# Side-chain swaps in a nanobody designed against an SRPBCC family protein

## Target and site

The target was an SRPBCC family protein from Actinomycetota, possibly a single domain of it. The binder was a 112-residue nanobody (VHH), numbered sequentially along its chain rather than by an antibody scheme.

Target sequence: MKQVQKHSTVEVEVDAVPEAVWAVVADVTRVGEWSHECRSVEWLAGADGAQGARPGARFRGRNRASIWTWSRTSEVLQADAPRTLVWRTLPTRLFPDSTEWRIELEPSGTGTRIRQSFHVVRAPWLLDRLYARLIPSHQDRDARLVEDLRRIGEVARSAVST

Starting nanobody: EVQLVESGGGLVQAGGSLRLSCVASGITGRSITMAWYRQPPGNERDWVATILFGFTLYADSVKGRFTVSRDNAKNTLYLQMNSLEPEDTATYYCWDDFHDIWGQGTLVTVSS

In silico complex, binder last:
Amino acid sequence: MKQVQKHSTVEVEVDAVPEAVWAVVADVTRVGEWSHECRSVEWLAGADGAQGARPGARFRGRNRASIWTWSRTSEVLQADAPRTLVWRTLPTRLFPDSTEWRIELEPSGTGTRIRQSFHVVRAPWLLDRLYARLIPSHQDRDARLVEDLRRIGEVARSAVST
Amino acid sequence: EVQLVESGGGLVQAGGSLRLSCVASGITGRSITMAWYRQPPGNERDWVATILFGFTLYADSVKGRFTVSRDNAKNTLYLQMNSLEPEDTATYYCWDDFHDIWGQGTLVTVSS
């Protein structure tokens, strides 16, 4: 029986220093430059791009996969520059599922090892089966996440050259 | 430009039926979630019904009387309202979650 992937971890090494990578990932409004799924993000009340990534800050992402589009609000749980960013999608009455996401940066040679992980905190089984059936990429995200991390590295390198 | 346009409102006697339509234009993709809300005169906007993929949810006050549905080929959300009561009198609004936009509303008046 098809179900959404409940957890995974992927890693990529990129040719950009941790601070440059952090500047890309911590500014969630830049997510559309690298994510396979999230097309745009805006900070919600009391946050801005320069000061937005801190515990308690909330943002709304607009996503697309297959023919489906949806939005989710998330809350930053941890933002320890330039090392660790953690956020969690907030369950709502209409979307009672929740996933926690983590990005960890570690210096690696002259660049950065980016580790991205997620785990599903809450997934009512009916909604789980609907998502898995109608959004097949949610059954196995690994390859797409690896490509996202490579894109982050590319974006981080481009920002330095300008 | 993204727009939602509701239609099908009007005056109906208690016990009657109406079907509301909400036509979406200028959108790309298909929003997982769309909903109907209503605002009775002098009151706040209340949730009525939601469609999530093809799954439907209803407020208790309309359950069994109202049916929400969607025609993806026409980009149209419907609300079939049966056994209408005077307390169903309100301006009915369509909402699209992805774009966070509302239609301009269509007035439903149920007379006793």

The target site spanned strand residues, including R60, R62 and W68 to S71, loop residues such as I67, L94 and F95, and a helical surface around L127 to L134. All structures and outcomes described here were computed, and none was measured in an experiment.

At each step, a script swapped one or more nanobody residues in the working design, the best one so far, and the variant was compared with that design.

## Contacts across the three CDRs

Step 1, G29S/S31N in CDR1, underperformed the starting design in silico. G29 had grazed target R64, I67 and T69, and S31 had formed a hydrogen bond to T69 involving backbone atoms. The variant could not be placed reliably on the target. Larger side chains may have disturbed the loop, but neither swap could be blamed individually.

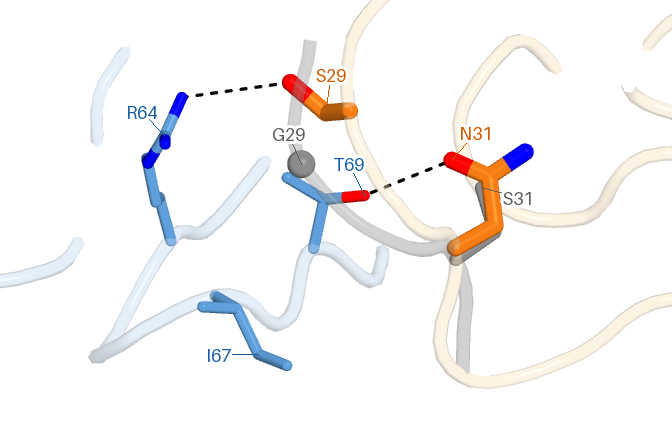
G29S/S31N beside target R64, I67 and T69, with old side chains in gray, new ones in orange and target residues in blue. Only one of the repeated predictions is pictured each time, with dashes for its possible hydrogen bonds; the text follows the consensus of the predictions, so the two can differ.

In step 2, F53L in CDR2 gave a poorer predicted binder. F53 had nestled among target W68, L130, Y131, L134 and I135, whereas the variant's binding mode was uncertain. Leucine is also hydrophobic, so the loss suggested that this patch needed the size or flat shape of the ring.

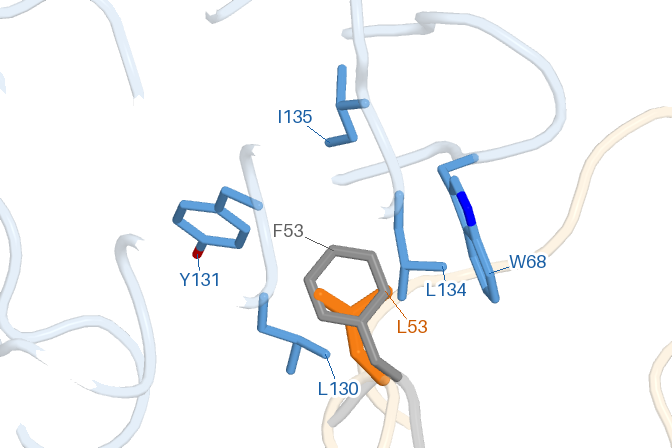
F53L among target W68, L130, Y131, L134 and I135.

Step 3 introduced F98N in CDR3, which underperformed by a wide margin in silico. F98 had lain against target R62, N63, T69 and W70 and made a backbone hydrogen bond with R62. No dependable complex emerged with asparagine, probably because a small amide could not cover the tryptophan and arginine surfaces as a ring did.

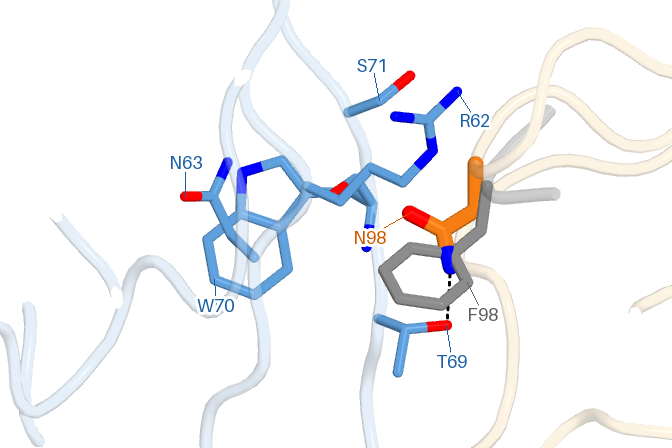
F98N with target R62, N63, T69, W70 and S71.

F55D, in step 4, was a poorer predicted binder too. F55 of CDR2 had rested on target L126, and the variant had no well-defined position. A charged carboxylate was plausibly a bad match for this leucine-rich surface. The starting sequence remained the working design.

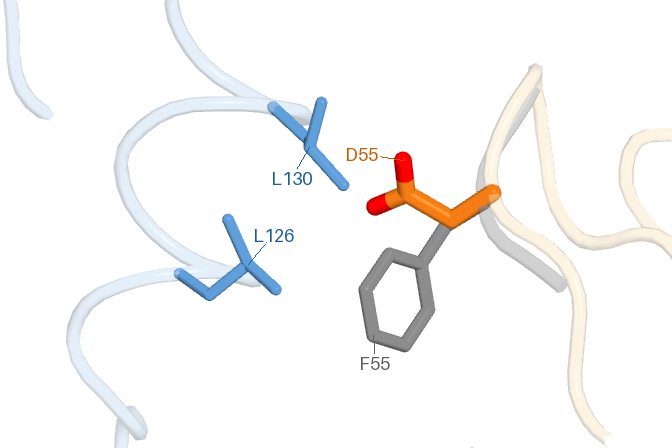
F55D near target L126 and L130.

## CDR3 at the strands, and the surface around target W68

In step 5, D97Q outperformed the starting design in silico and became the working design. D97 of CDR3 had formed a salt bridge and a backbone hydrogen bond with target R60, and had also bonded to S71. Glutamine gave up the salt bridge but kept the backbone bond, extended its hydrogen bonding to the S71 backbone and reached target F95. Nanobody F98 meanwhile lost contact with N63. A longer, neutral amide that can both donate and accept hydrogen bonds apparently suited this spot better than a charge.

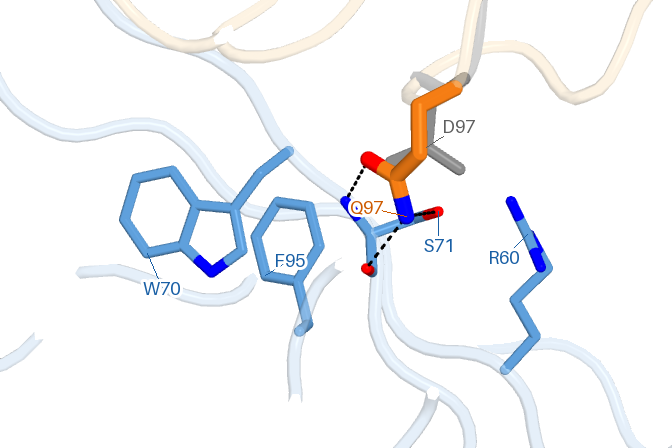
D97Q with target R60, W70, S71 and F95.

Step 6, T28Q/I32T in CDR1, performed about as well as the working design in silico and was not kept. T28 had hydrogen-bonded to target R64, while Q28 only brushed R64 and T69. T32 preserved the backbone pairing of I32 with T69 and its contacts with W68 and W70, but lost F95. Threonine shares isoleucine's beta-branched shape, which favors strands and may explain the tolerance.

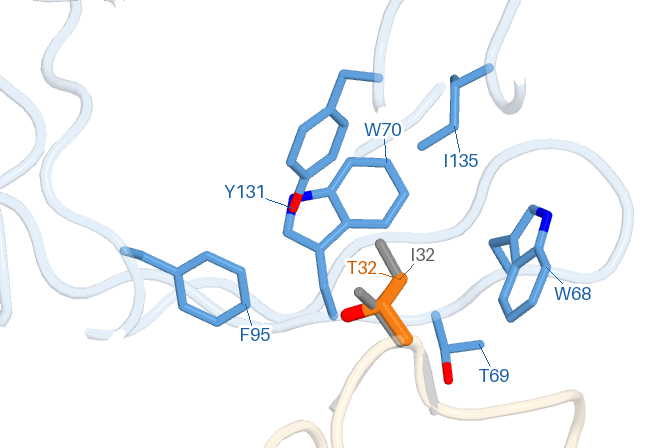
I32T with target W68, T69, W70 and F95.

Step 7 repeated F53L, now alongside Q97, and yielded a much poorer predicted binder. This time the complex could be modelled: L53 still met target W68, L130, Y131 and L134, but no longer reached I135. The smaller side chain seemed to leave the patch underfilled, consistent with step 2.

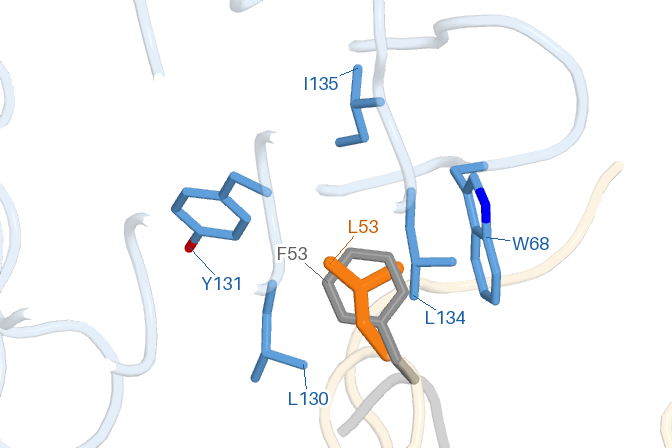
F53L against target W68, L130, Y131, L134 and I135.

I32L/Q97L, in step 8, underperformed severely in silico, and its placement was unreliable. I32 had sat against target W68, W70 and F95, and Q97 had bonded to R60 and S71. Leucine lacks both the beta branch of the former and the polar tip of the latter, so either swap, or both, could have been responsible.

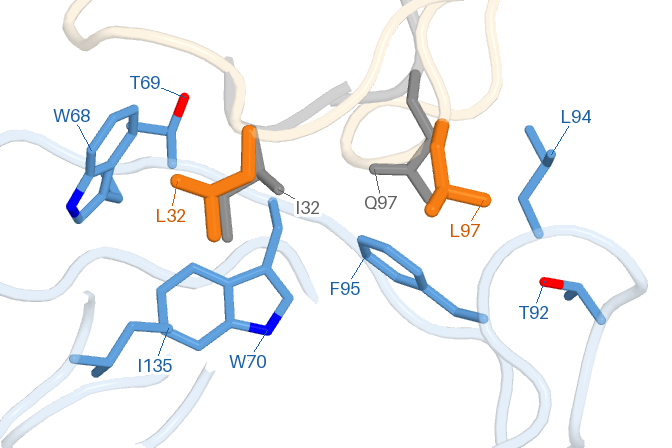
I32L/Q97L near target W68, T69, W70, L94 and F95.

## The strand face and adjoining hydrophobic surface

Step 9, S31R/F98L, was a poorer predicted binder than the working design. R31 lost the bond that S31 had made with target T69, and only skimmed W68 and T69. L98 still contacted R62, T69 and W70, but its backbone hydrogen bond was with S71 instead of R62. Both loops had altered their bonding, so the cost could not be assigned to one.

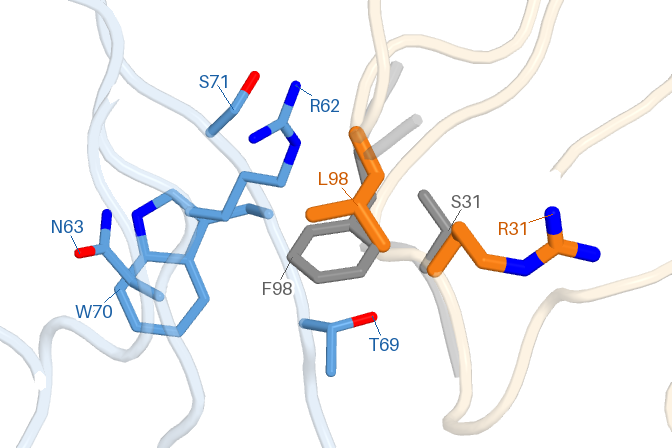
S31R/F98L with target R62, N63, T69, W70 and S71 drawn.

In step 10, T33S/F98D underperformed heavily in silico and gave no trustworthy complex. T33 of CDR1 had made only marginal contact with target L94 and F95, whereas F98 had covered R62, T69 and W70. Losing the ring was the likelier cause, given step 3, although it was not isolated here. Offering a negative charge near R62 did not rescue the variant.

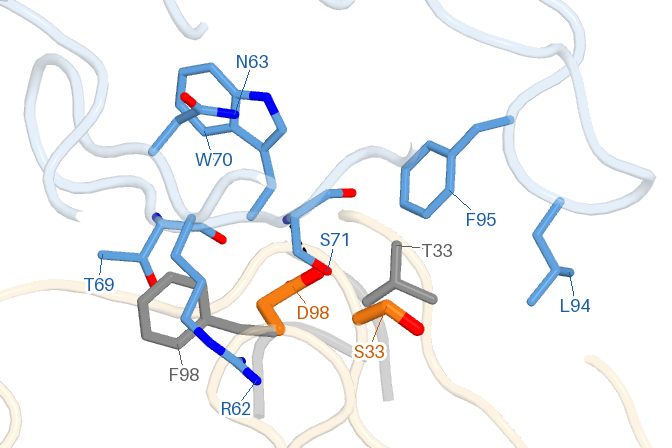
T33S/F98D with target R62, T69, W70, L94 and F95.

Q97D/F98Y made a poorer predicted binder in step 11. D97 restored the salt bridge with target R60 but gave up F95 and the extra bonding to S71. Y98 kept the contacts of phenylalanine and added N63. Because Q97D reversed the gain of step 5, it was the more probable source of the decline.

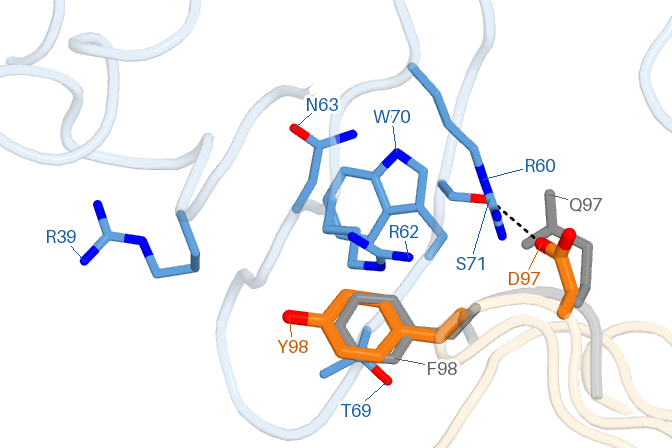
Q97D/F98Y with target R39, R60, R62, N63, W70 and S71.

Step 12, S31Y/I32F/F53M, was a far poorer predicted binder, with no settled position on the target. It put bulky rings where S31 and I32 had bonded to target T69, and a flexible chain where F53 had lain between W68 and the helical surface. Crowding in CDR1 and loss of the CDR2 ring were both plausible causes. The working design still carried only D97Q.

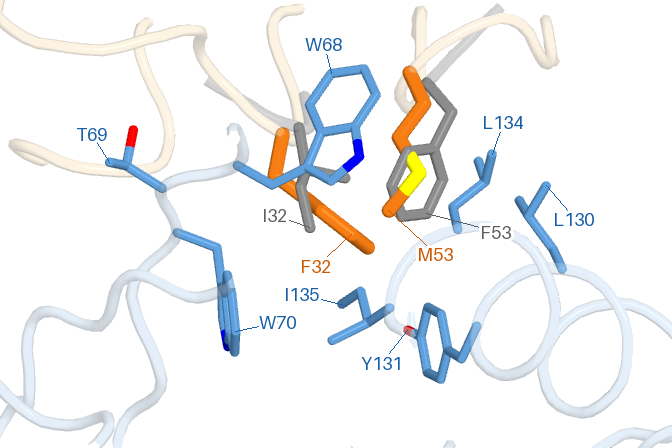
I32F/F53M with target W68, T69, W70, L130, Y131 and L134.

## CDR1 backbone pairing and the CDR2 surface

R30I/L52F/F98Y, in step 13, outperformed the working design in silico and replaced it. I30 reproduced the contacts of R30 in CDR1, including backbone pairing with target I67 and T69 and packing against I67 and W68. In CDR2, L52 had only grazed L94, F95, L127 and L130, whereas F52 sat firmly against L94, F95 and L127. Y98 again added N63. Fuller hydrophobic coverage was a reasonable explanation, but no single swap could be credited.

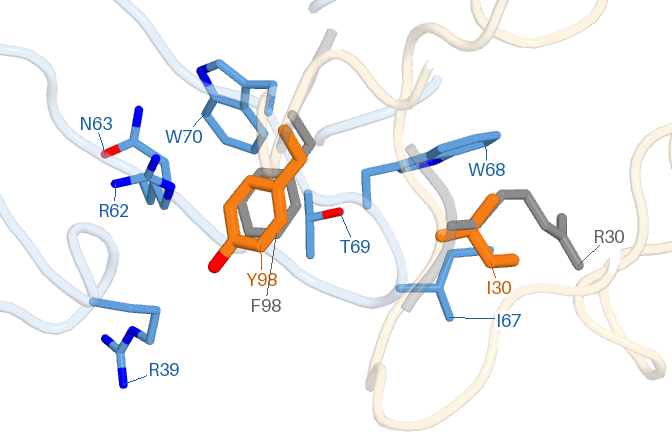
R30I/F98Y with target R39, R62, N63, I67, W68, T69 and W70.

Step 14, I30V/G54F, produced a better predicted binder and was carried forward. V30 kept the backbone pairing and the contact with target W68, though it no longer leaned on I67. G54 of CDR2 had lacked any steady contact, while F54 reached W68. Nanobody H99 also gained a backbone hydrogen bond with R62. The added ring may have helped, but the two swaps were not tested separately.

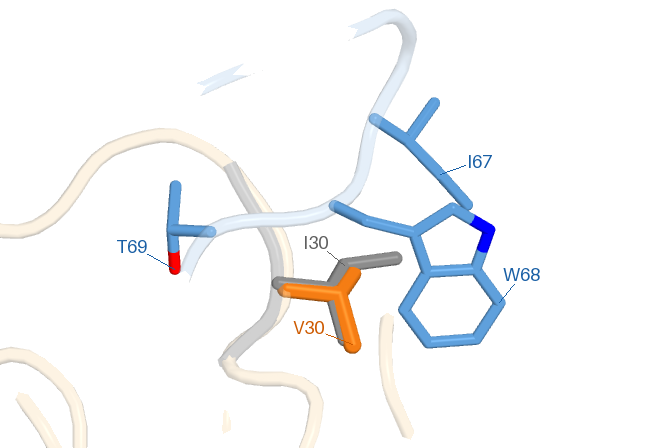
I30V beside target I67, W68 and T69.

## Around the interface rim

S31G, in step 15, matched the working design in silico and was not retained. Glycine kept the hydrogen bond with target T69, suggesting that the serine hydroxyl was dispensable. Nanobody V30 and T33 gained contacts with I67 and F95, respectively, without an evident benefit.

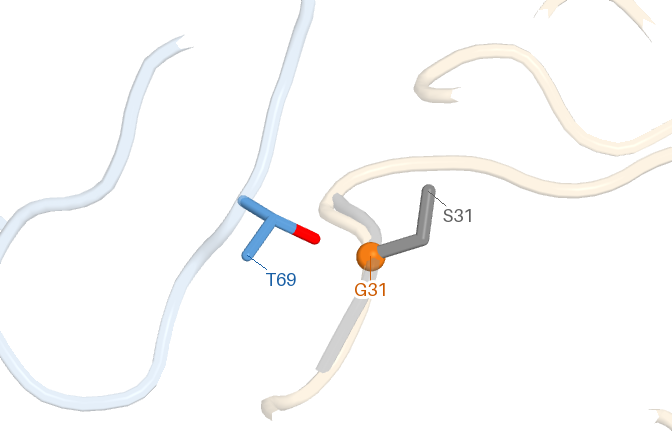
S31G beside target T69.

In step 16, T28V was a comparable predicted binder and was set aside. Replacing the hydroxyl with a methyl group removed the hydrogen bond to target R64 and left only glancing contact with R64 and T69. Nanobody H99 also lost its bond with R62. Neither bond appeared essential.

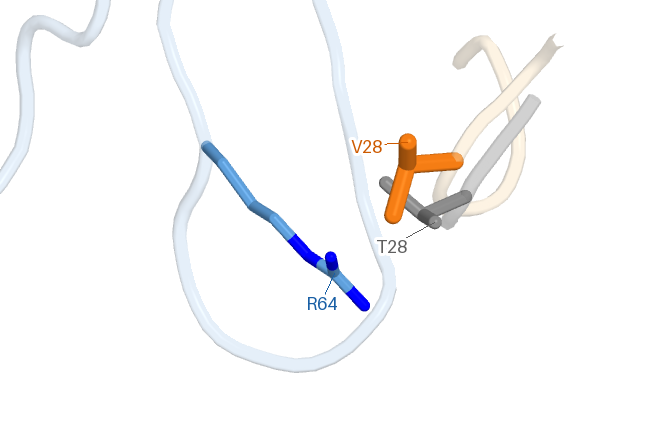
T28V beside target R64.

Step 17, F54H, left performance in silico essentially unchanged, so F54 stayed. Histidine maintained the contact with target W68 and added L134. This position apparently accepted a smaller, more polar ring.

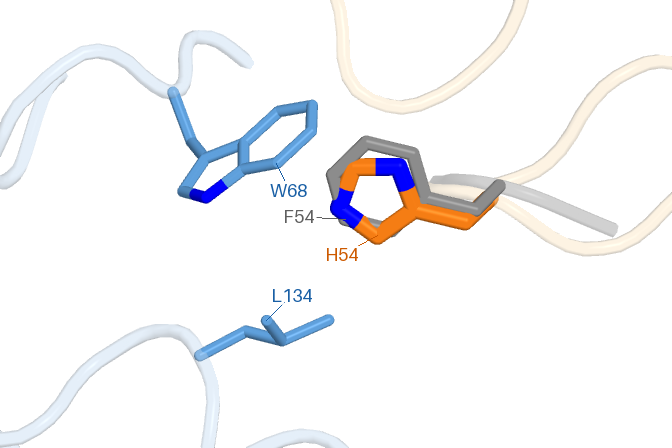
F54H with target W68 and L134.

F55L/L57F/Y98F, in step 18, was neither a better nor a poorer predicted binder and was not adopted. F55 had by now rested on target L130, which L55 only brushed. Position 57 in CDR2 made no steady contact with either side chain, and F98 reproduced the contacts of Y98. Nanobody F54 gained L134, while H99 lost its bond with R62. Barring offsetting effects, the tyrosine hydroxyl contributed little.

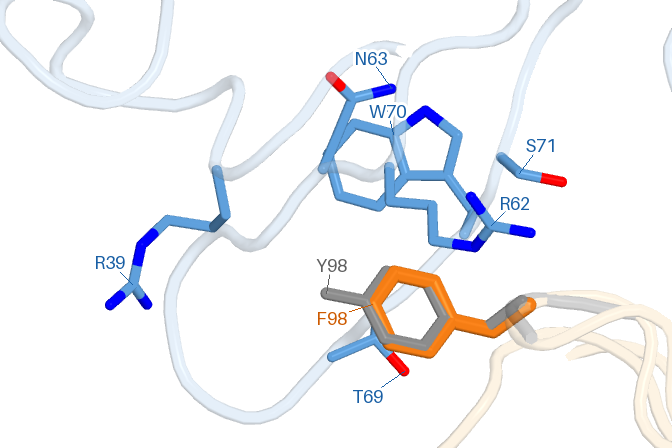
Y98F with target R39, R62, N63, T69, W70 and S71.

## The resulting complex

The best design was that of step 14, which differed from the start by R30V/L52F/G54F/D97Q/F98Y. It was a far better predicted binder than the starting nanobody, and its interface was modelled with confidence.

Final nanobody: EVQLVESGGGLVQAGGSLRLSCVASGITGVSITMAWYRQPPGNERDWVATIFFFFTLYADSVKGRFTVSRDNAKNTLYLQMNSLEPEDTATYYCWDQYHDIWGQGTLVTVSS

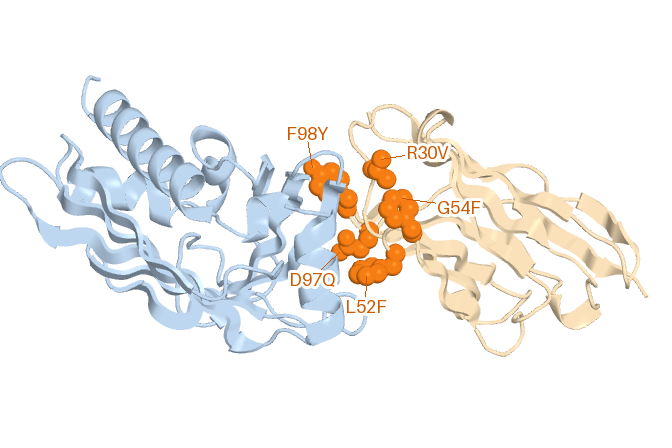
The whole final complex, with the target in pale blue, the nanobody in pale orange and side chains that differ from the start as orange spheres.

## What the target wants from a binder

On the strands, the predictions favored a CDR1 whose backbone paired with target I67 and T69 through positions 30 and 32. The best design had beta-branched residues at both, with a small one at 31. In CDR3, they favored glutamine at 97, bonding to target S71 and touching F95, and phenylalanine or tyrosine at 98, covering R62, T69 and W70. Nanobody D100 kept a salt bridge with target R60, but was never varied.

On the hydrophobic surface, the predictions favored phenylalanine at 53, between target W68 and L130, Y131, L134 and I135. Rings at 52 and 54 arrived in improved variants, though never alone. Position 55 appeared to suit a hydrophobic residue, while position 28 tolerated the loss of its hydrogen bond.

The predictions argued against leucine at 53, aspartate at 55 or 97, and small polar residues at 98. Larger side chains at 31, and leucine or phenylalanine at 32, were also suspect, although each was tried only together with other swaps.